The target is a response regulator transcription factor from an unclassified Streptomyces, possibly just one domain of it.

Target sequence: MPTVPRSGGCPLIGHVAARPGDRAQWAGQRLALLSAREREVAEAVAEGLSNEQISTRLHLSVGTVKAHLSSALTKLDLNNRVQLALLTHEARP

Starting antibody Fv, with heavy (HC) and light (LC) chains each numbered sequentially: VH: QVQLVQSGAEVKETGESLNISCKVSGNSFFGYSISWVRQMPGNGLEWMGRISPYFSDINYRPSFQGHVTISADKSTSTAYLQWRSLKASDTAMYYCARRDPSLDPETGKYVIKVIWGQGTMVTVSS VL: EIVMTQSPLTLPVTPGAPASISCRSSQSLVDSDGVSYVDWYLQKPGQSPQLLIYLNSKRASGVPDRFSGSGSGTDFTLKISRVEAEDVGVYYCMQVLPDPDFGQGTRLEIK

Computed backbone of the complex, before any changes:
Amino acid sequence: MPTVPRSGGCPLIGHVAARPGDRAQWAGQRLALLSAREREVAEAVAEGLSNEQISTRLHLSVGTVKAHLSSALTKLDLNNRVQLALLTHEARP
Amino acid sequence: QVQLVQSGAEVKETGESLNISCKVSGNSFFGYSISWVRQMPGNGLEWMGRISPYFSDINYRPSFQGHVTISADKSTSTAYLQWRSLKASDTAMYYCARRDPSLDPETGKYVIKVIWGQGTMVTVSS
Amino acid sequence: EIVMTQSPLTLPVTPGAPASISCRSSQSLVDSDGVSYVDWYLQKPGQSPQLLIYLNSKRASGVPDRFSGSGSGTDFTLKISRVEAEDVGVYYCMQVLPDPDFGQGTRLEIK
Repeated sequence: MPTVPRSGGCPLIGHVAARPGDRAQWAGQRLALLSAREREVAEAVAEGLSNEQISTRLHLSVGTVKAHLSSALTKLDLNNRVQLALLTHEARP
Repeated sequence: QVQLVQSGAEVKETGESLNISCKVSGNSFFGYSISWVRQMPGNGLEWMGRISPYFSDINYRPSFQGHVTISADKSTSTAYLQWRSLKASDTAMYYCARRDPSLDPETGKYVIKVIWGQGTMVTVSS
Repeated sequence: EIVMTQSPLTLPVTPGAPASISCRSSQSLVDSDGVSYVDWYLQKPGQSPQLLIYLNSKRASGVPDRFSGSGSGTDFTLKISRVEAEDVGVYYCMQVLPDPDFGQGTRLEIK
């Protein structure tokens, strides 16, 4: 049997400031702060691409990909590419 | 408009615990970092650390790590600064502040303003 | 951590005279968009800091036009064209990204 934390009724769901659709809206609003190239890098990161694969796809140097990734993380107050991938995934309709 | 409302002034003794709060009203608490800033009597402003409520990440300036605890409660849109055991040197004004990023309507470029709470004076006597 | 160095630390000014406060950063603050994320704050006695200038040169809402910000790279300046009694307080520069760092403050005083 899967071990799932149980909380009485749905208090954890009820205490989250956003429901699933609300999280997508908030994630989308945050991604709108990014430039077009930063957004493309974020979407490729969410697909699981490496920096070299993103470089090939977008026709950018690996150094430029790293710069866009760093800028996106800074603008969104994120600490690592996993968080960027998660935020970007949650913004998808 | 976003407002940051802090808990009231505190008078405490050395060794006591303390939890001060910063409630965010207005738009979503949920995506933007809340920082704590200390101002000791007669001194300048010092950034202590931040919490990012979306993933609950906490980043401390190294000189403050281990001395205070920063936390948040998403359901009440409130950030906290906590001490387990106060020292006289903790006497200071404490501000919370939030980054408020947007796009400049004229240029379309990323801009960021910082919104401040009103401050919480903490006085710690021996 | 970016070190922000203000000068002077104390600035006595005759009412009506201009004032200038310098802030120097330990590294360049111009991002790839050509924008410097530098704020200037005034903390009046007994009050919390209030925003005067953001993005190096933009005045916050309600701030008189006698206040202006300028500079680039590592050197930034706040100018007050005519100091008034209400301008007394401590002025701070602050770099904003990735995490904020403050200058030491400049206390403006009326002679």

Every structure and binding outcome here is a computed prediction, with no measurement behind it.

Problem: With the starting design as the baseline, what does HC Phe30Ser/Pro101Asp, in CDR-H1 and CDR-H3, do?

Solution: The mutant is far less likely to bind, by the model, and has no reliable pose. In the baseline, HC Phe30 grazes target Ala17 and Trp26, while HC Pro101 rests against target Leu33. Putting a charge beside that leucine may be costly, though either mutation could be responsible.

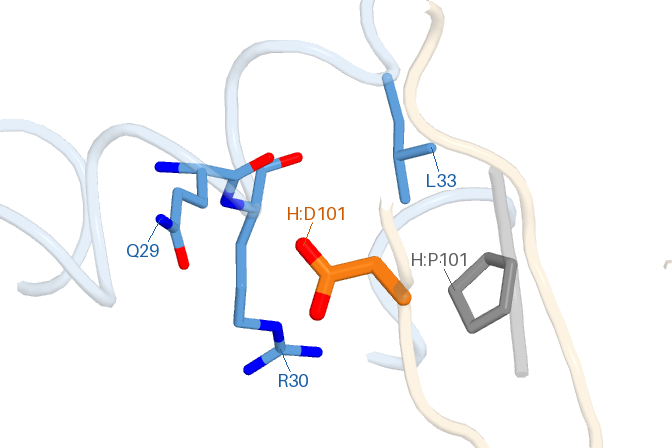
HC Pro101Asp beside target Gln29, Arg30 and Leu33, with the old side chain gray, the new one orange and target residues blue. Dashes in these pictures mark polar contacts in a single prediction; a bond that most other predictions lack is treated as absent in the text.

Problem: How does HC Gly31Glu/Phe55Thr, in CDR-H1 and CDR-H2, compare?

Solution: It underperforms badly in silico and cannot be placed with confidence. The backbone of HC Gly31 originally hydrogen-bonds to target Arg30, and HC Phe55 covers target Leu78, Gln83 and Leu86. Threonine is probably too small to cover this largely nonpolar patch.

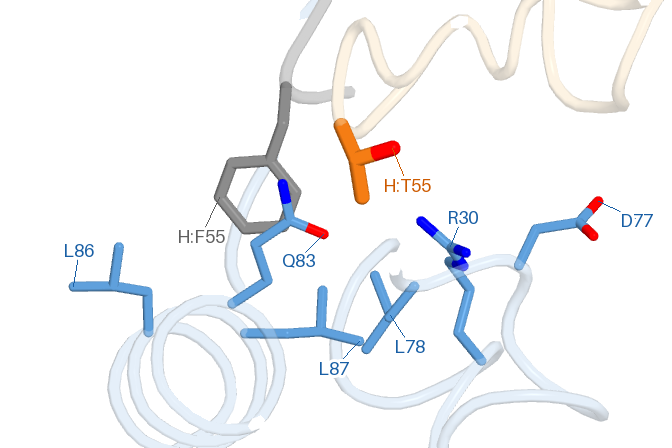
HC Phe55Thr, overlaid on the baseline pose, near target Leu78, Gln83 and Leu86.

Problem: What follows from HC Ser33Ala/Tyr54Lys, in the same two loops?

Solution: The modelled interface deteriorates sharply. Alanine cannot keep the serine's hydrogen bond to target Asp77. Lysine turns the tyrosine's hydrogen bond with target Glu90 into a salt bridge, but gives up the ring's packing against target Arg23 and Leu87. The binder shifts, and HC Leu103 leaves target Leu33. One new charge pair apparently cannot repay these losses.

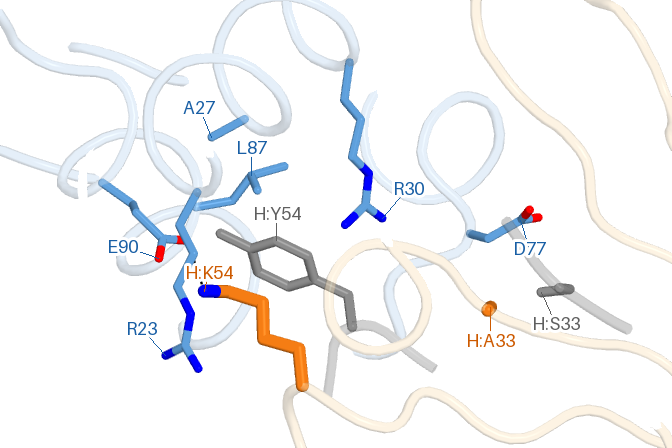
HC Ser33Ala/Tyr54Lys with target Arg23, Asp77, Leu87 and Glu90.

Problem: What is the effect of HC Arg50Glu/Leu103Pro, in CDR-H2 and CDR-H3?

Solution: Predicted binding is much worse, with no dependable pose. HC Arg50 lies at the edge of target Asp77 and Asn79, where glutamate could be repelled by the aspartate. HC Leu103 leans on target Leu33, which the shorter proline may fail to reach.

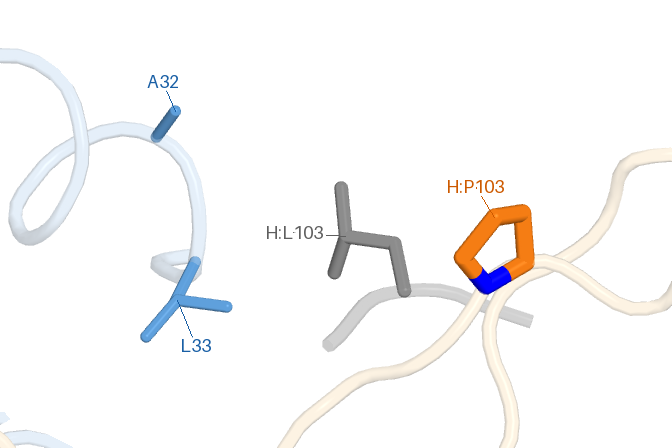
HC Leu103Pro, overlaid on the baseline pose, near target Ala32 and Leu33.

Problem: How does the CDR-H2 mutant HC Phe55Arg/Asn59His fare?

Solution: It is far inferior by the score, and its placement is uncertain. Arginine brings a charge to the patch around target Leu78 and Leu86, while histidine replaces a hydrogen-bond partner of target Asn79. As with threonine, the loss of the phenyl ring is a plausible cause, but neither is tested alone.

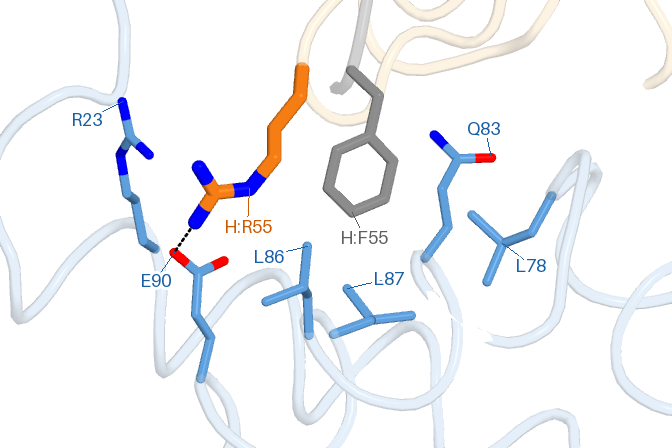
HC Phe55Arg among target Leu78, Gln83, Leu86 and Leu87.

Problem: What does HC Phe30Leu/Asp57Gln, in CDR-H1 and CDR-H2, change?

Solution: Predicted binding is about level, so the baseline stands. Leucine settles against target Trp26, which the phenylalanine only brushed. Glutamine keeps the aspartate's hydrogen bond to target Gln83 but trades the one to target Asn79 for packing. HC Arg50 and Ser52 gain polar contacts with target Asp77, without any net benefit.

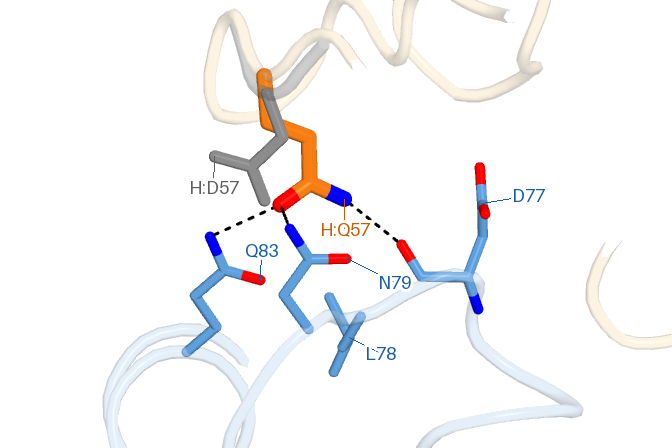
HC Asp57Gln near target Asn79 and Gln83.

Problem: What happens with HC Gly31Pro/LC Gly34Val, in CDR-H1 and CDR-L1?

Solution: The mutant is predicted to bind better and becomes the baseline. Proline packs against target Arg30 in place of the glycine's backbone hydrogen bond. Valine reaches target Lys75 from a position that had no stable contact. HC Arg50 also forms a salt bridge with target Asp77, although LC Asp99 comes near the same negative charge. Replacing glycines adds nonpolar surface and may stiffen both loops; either mutation could account for the gain.

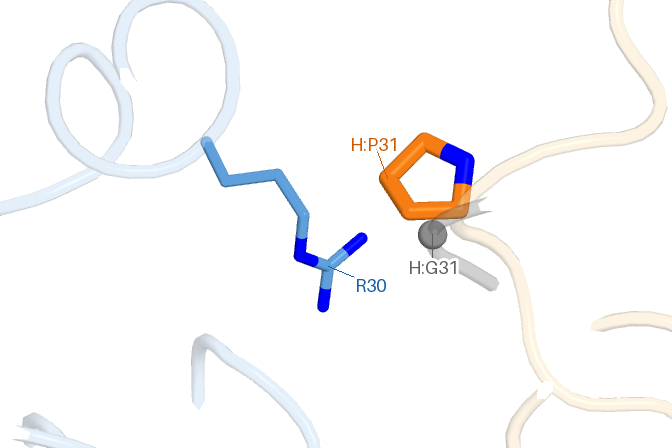
HC Gly31Pro beside target Arg30.

Problem: With those two mutations in place, how does HC Tyr32Arg/Asp57Leu, in CDR-H1 and CDR-H2, perform?

Solution: It underperforms in silico. Where the tyrosine skimmed target Arg30, arginine sets one positive charge near another. Leucine cannot form the aspartate's hydrogen bonds to target Asn79 and Gln83. The pose moves, giving CDR-L1 new polar contacts but costing CDR-H3 several, including the salt bridge from HC Arg99 to target Asp77.

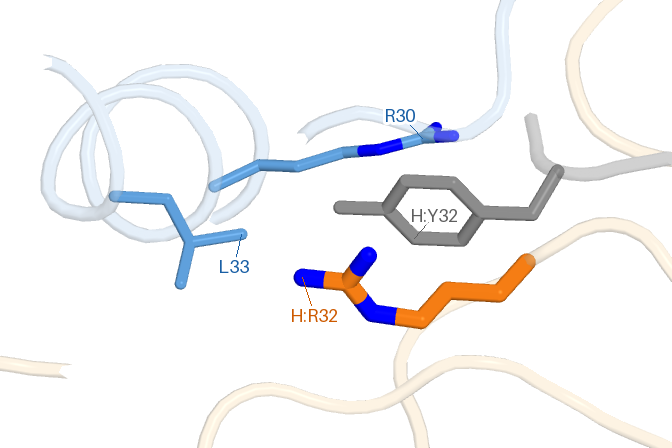
HC Tyr32Arg near target Arg30 and Leu33, with the baseline binder overlaid on the new pose.

Problem: What comes of HC Leu103Pro/LC Leu97Phe, one mutation in each CDR3?

Solution: By the model, binding becomes much less likely. Phenylalanine extends the leucine's contact with target Thr74 to Lys75, but proline loses hold of target Leu33. The binder shifts, and HC Tyr110 gives up its packing and hydrogen bond at target Lys75. Both mutants carrying HC Leu103Pro fare poorly, which suggests the leucine matters.

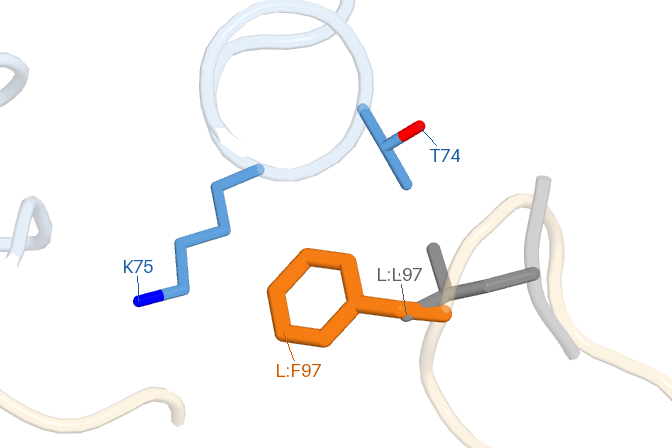
LC Leu97Phe beside target Thr74 and Lys75.

Problem: How does the CDR-L1 mutant LC Asp31Gln/Asp33Tyr compare?

Solution: The prediction is essentially unchanged, and the baseline is kept. Both aspartates touch the target only lightly. Glutamine finds no lasting partner, whereas tyrosine packs against target Leu69 and Arg81 and forms hydrogen bonds involving target Asn51 and Arg81. As the pose shifts, however, the HC loses contacts with target Trp26, Asp77 and Leu86. The gains and losses seem to cancel.

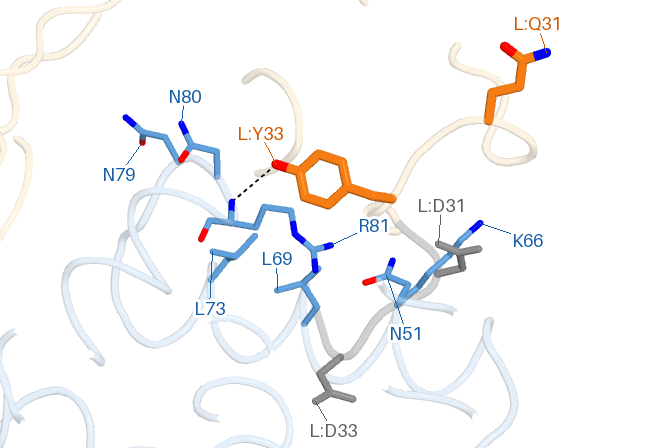
LC Asp31Gln/Asp33Tyr near target Asn51, Leu69 and Arg81, with the baseline binder overlaid on the new pose.

Problem: What does LC Val35Ile/Tyr37Thr, also in CDR-L1, do?

Solution: The modelled interface improves greatly, and this mutant becomes the baseline. Neither original residue holds a stable contact. Now isoleucine packs against target Ala67, and its backbone hydrogen-bonds to target Ser70. Threonine lies against target Ser70 and Thr74, hydrogen-bonding to the latter. Removing the bulky tyrosine may let the loop sit closer to this helix, though the two mutations are not separated.

In the shifted pose, the backbone of LC Val30 bonds to target Lys66, and HC Phe29 and Tyr32 take over from HC Phe30 on target Trp26. The gain comes despite losing a hydrogen bond and a salt bridge to target Asp77.

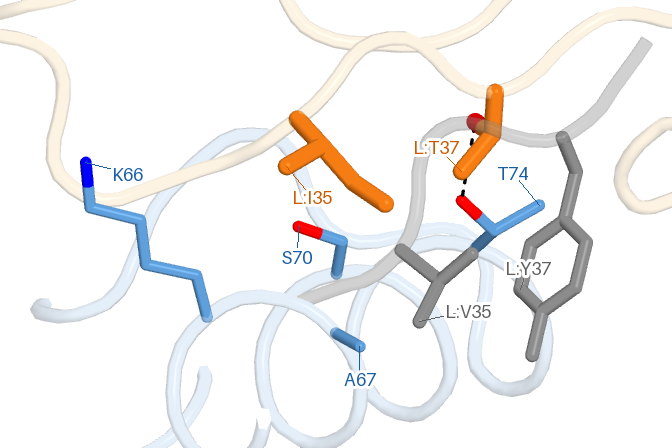
LC Val35Ile/Tyr37Thr along target Ala67, Ser70 and Thr74, with the previous baseline overlaid on the new pose.

Problem: On this baseline, what is the effect of HC Asp57Glu/LC Val34Gly, in CDR-H2 and CDR-L1?

Solution: The mutant is predicted to bind far worse. Glutamate keeps the hydrogen bond to target Gln83 but drops the one to target Asn79. LC Val34 by now packs against target Leu69; glycine removes that contact, and the bond from LC Val30 to target Lys66 disappears. Since glutamine at HC 57 lost the same hydrogen bond in a neutral mutant, the missing valine is the likelier cause.

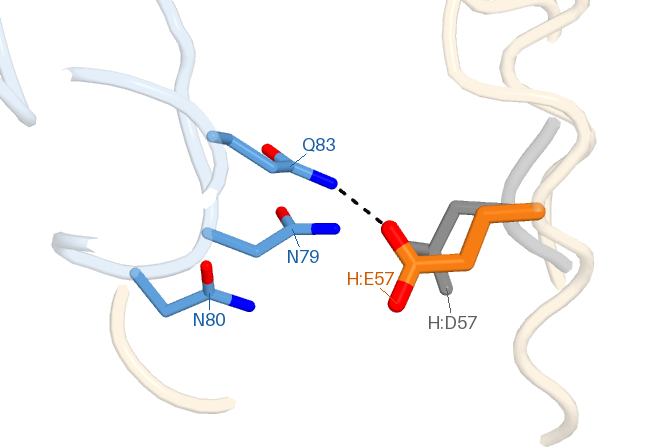
HC Asp57Glu near target Asn79 and Gln83, with the baseline binder overlaid on the new pose.

Problem: How does HC Tyr32Trp/Arg99Lys, in CDR-H1 and CDR-H3, fare?

Solution: It underperforms by a wide margin in silico. Tryptophan leaves the tyrosine's place on target Trp26 for target Arg30, Leu33, Leu76 and Asp77. Lysine forms a salt bridge with target Asp77, where arginine merely packed. The pose changes, and HC Phe29 and Tyr54 also leave target Trp26, although HC Phe30 moves in. The new contacts look favorable, so disruption of the earlier fit is only a tentative explanation.

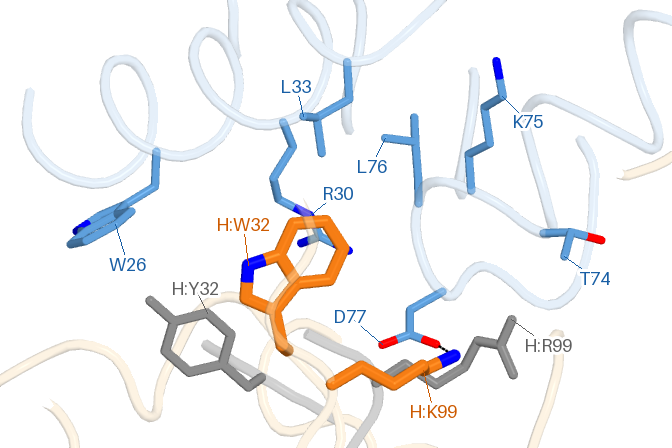
HC Tyr32Trp/Arg99Lys among target Trp26, Arg30, Leu33 and Asp77.

Problem: What results from HC Tyr32Asn/Asp57Leu, in CDR-H1 and CDR-H2?

Solution: The model rates it about equal to the baseline, which is retained. Asparagine exchanges packing on target Trp26 for a hydrogen bond to target Arg30. Leucine again loses both of the aspartate's hydrogen bonds, and two LC contacts also lapse. Neither the ring at HC 32 nor the acid at HC 57 appears essential. This points to arginine as the liability in HC Tyr32Arg/Asp57Leu, although the baselines differ.

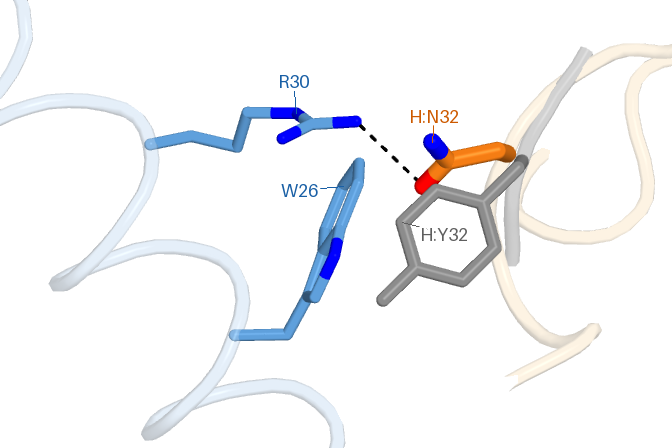
HC Tyr32Asn beside target Trp26 and Arg30.

Problem: What does HC Pro101Leu/LC Val96Thr, in the two CDR3 loops, do?

Solution: The modelled interface deteriorates. Proline packs against target Arg30 and Leu33, but leucine keeps only Leu33. Threonine loosens the valine's contact with target Thr74. HC Leu103 and Tyr110 also lose their hold on target Leu33 and Lys75, respectively, suggesting that the proline helps shape CDR-H3.

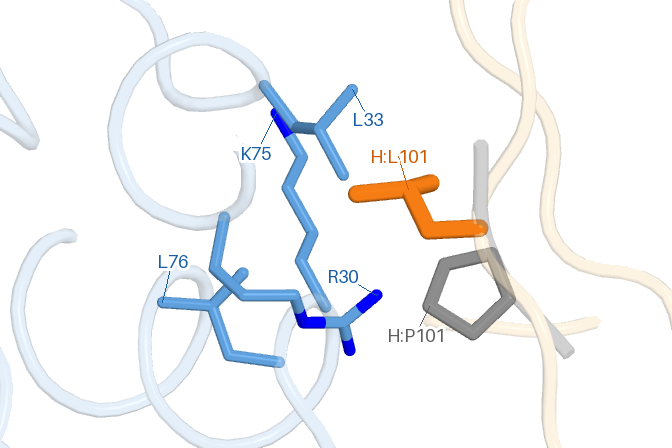
HC Pro101Leu near target Arg30, Leu33 and Lys75.

The best design overall carries HC Gly31Pro and LC Gly34Val/Val35Ile/Tyr37Thr. It is predicted to bind far better than the starting design, with a confidently modelled interface.

Final sequence: VH: QVQLVQSGAEVKETGESLNISCKVSGNSFFPYSISWVRQMPGNGLEWMGRISPYFSDINYRPSFQGHVTISADKSTSTAYLQWRSLKASDTAMYYCARRDPSLDPETGKYVIKVIWGQGTMVTVSS VL: EIVMTQSPLTLPVTPGAPASISCRSSQSLVDSDVISTVDWYLQKPGQSPQLLIYLNSKRASGVPDRFSGSGSGTDFTLKISRVEAEDVGVYYCMQVLPDPDFGQGTRLEIK

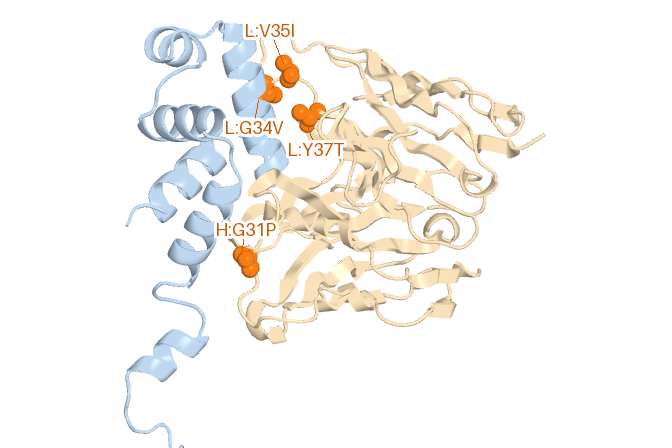
The final complex, with the target pale blue, the binder pale orange and the side chains that differ from the start as orange spheres.

The predictions favor a binder that lies closely along the target helix from Lys66 to Lys75. That means compact nonpolar side chains at LC Val34 and Ile35, against target Leu69 and Ala67, and a small hydrogen-bonding one at LC Thr37, against target Thr74. LC Val96 and Leu97 add packing along the same helix.

On the HC, they favor rings at Phe29, Pro31 and Tyr54 around target Trp26, and at Phe55 over target Leu78 and Leu86. HC Pro101, Leu103 and Tyr110 supply nonpolar cover for target Leu33. Polar side chains at HC Arg50 and Asn59 suit target Asn79, while HC 57 seems more tolerant.

Because the mutations come in pairs, the cautions are inferences: avoid charges on the leucine patches, a positive charge beside target Arg30, glycine at LC 34 and proline at HC 103. In these models, an added salt bridge does not make up for disturbed packing.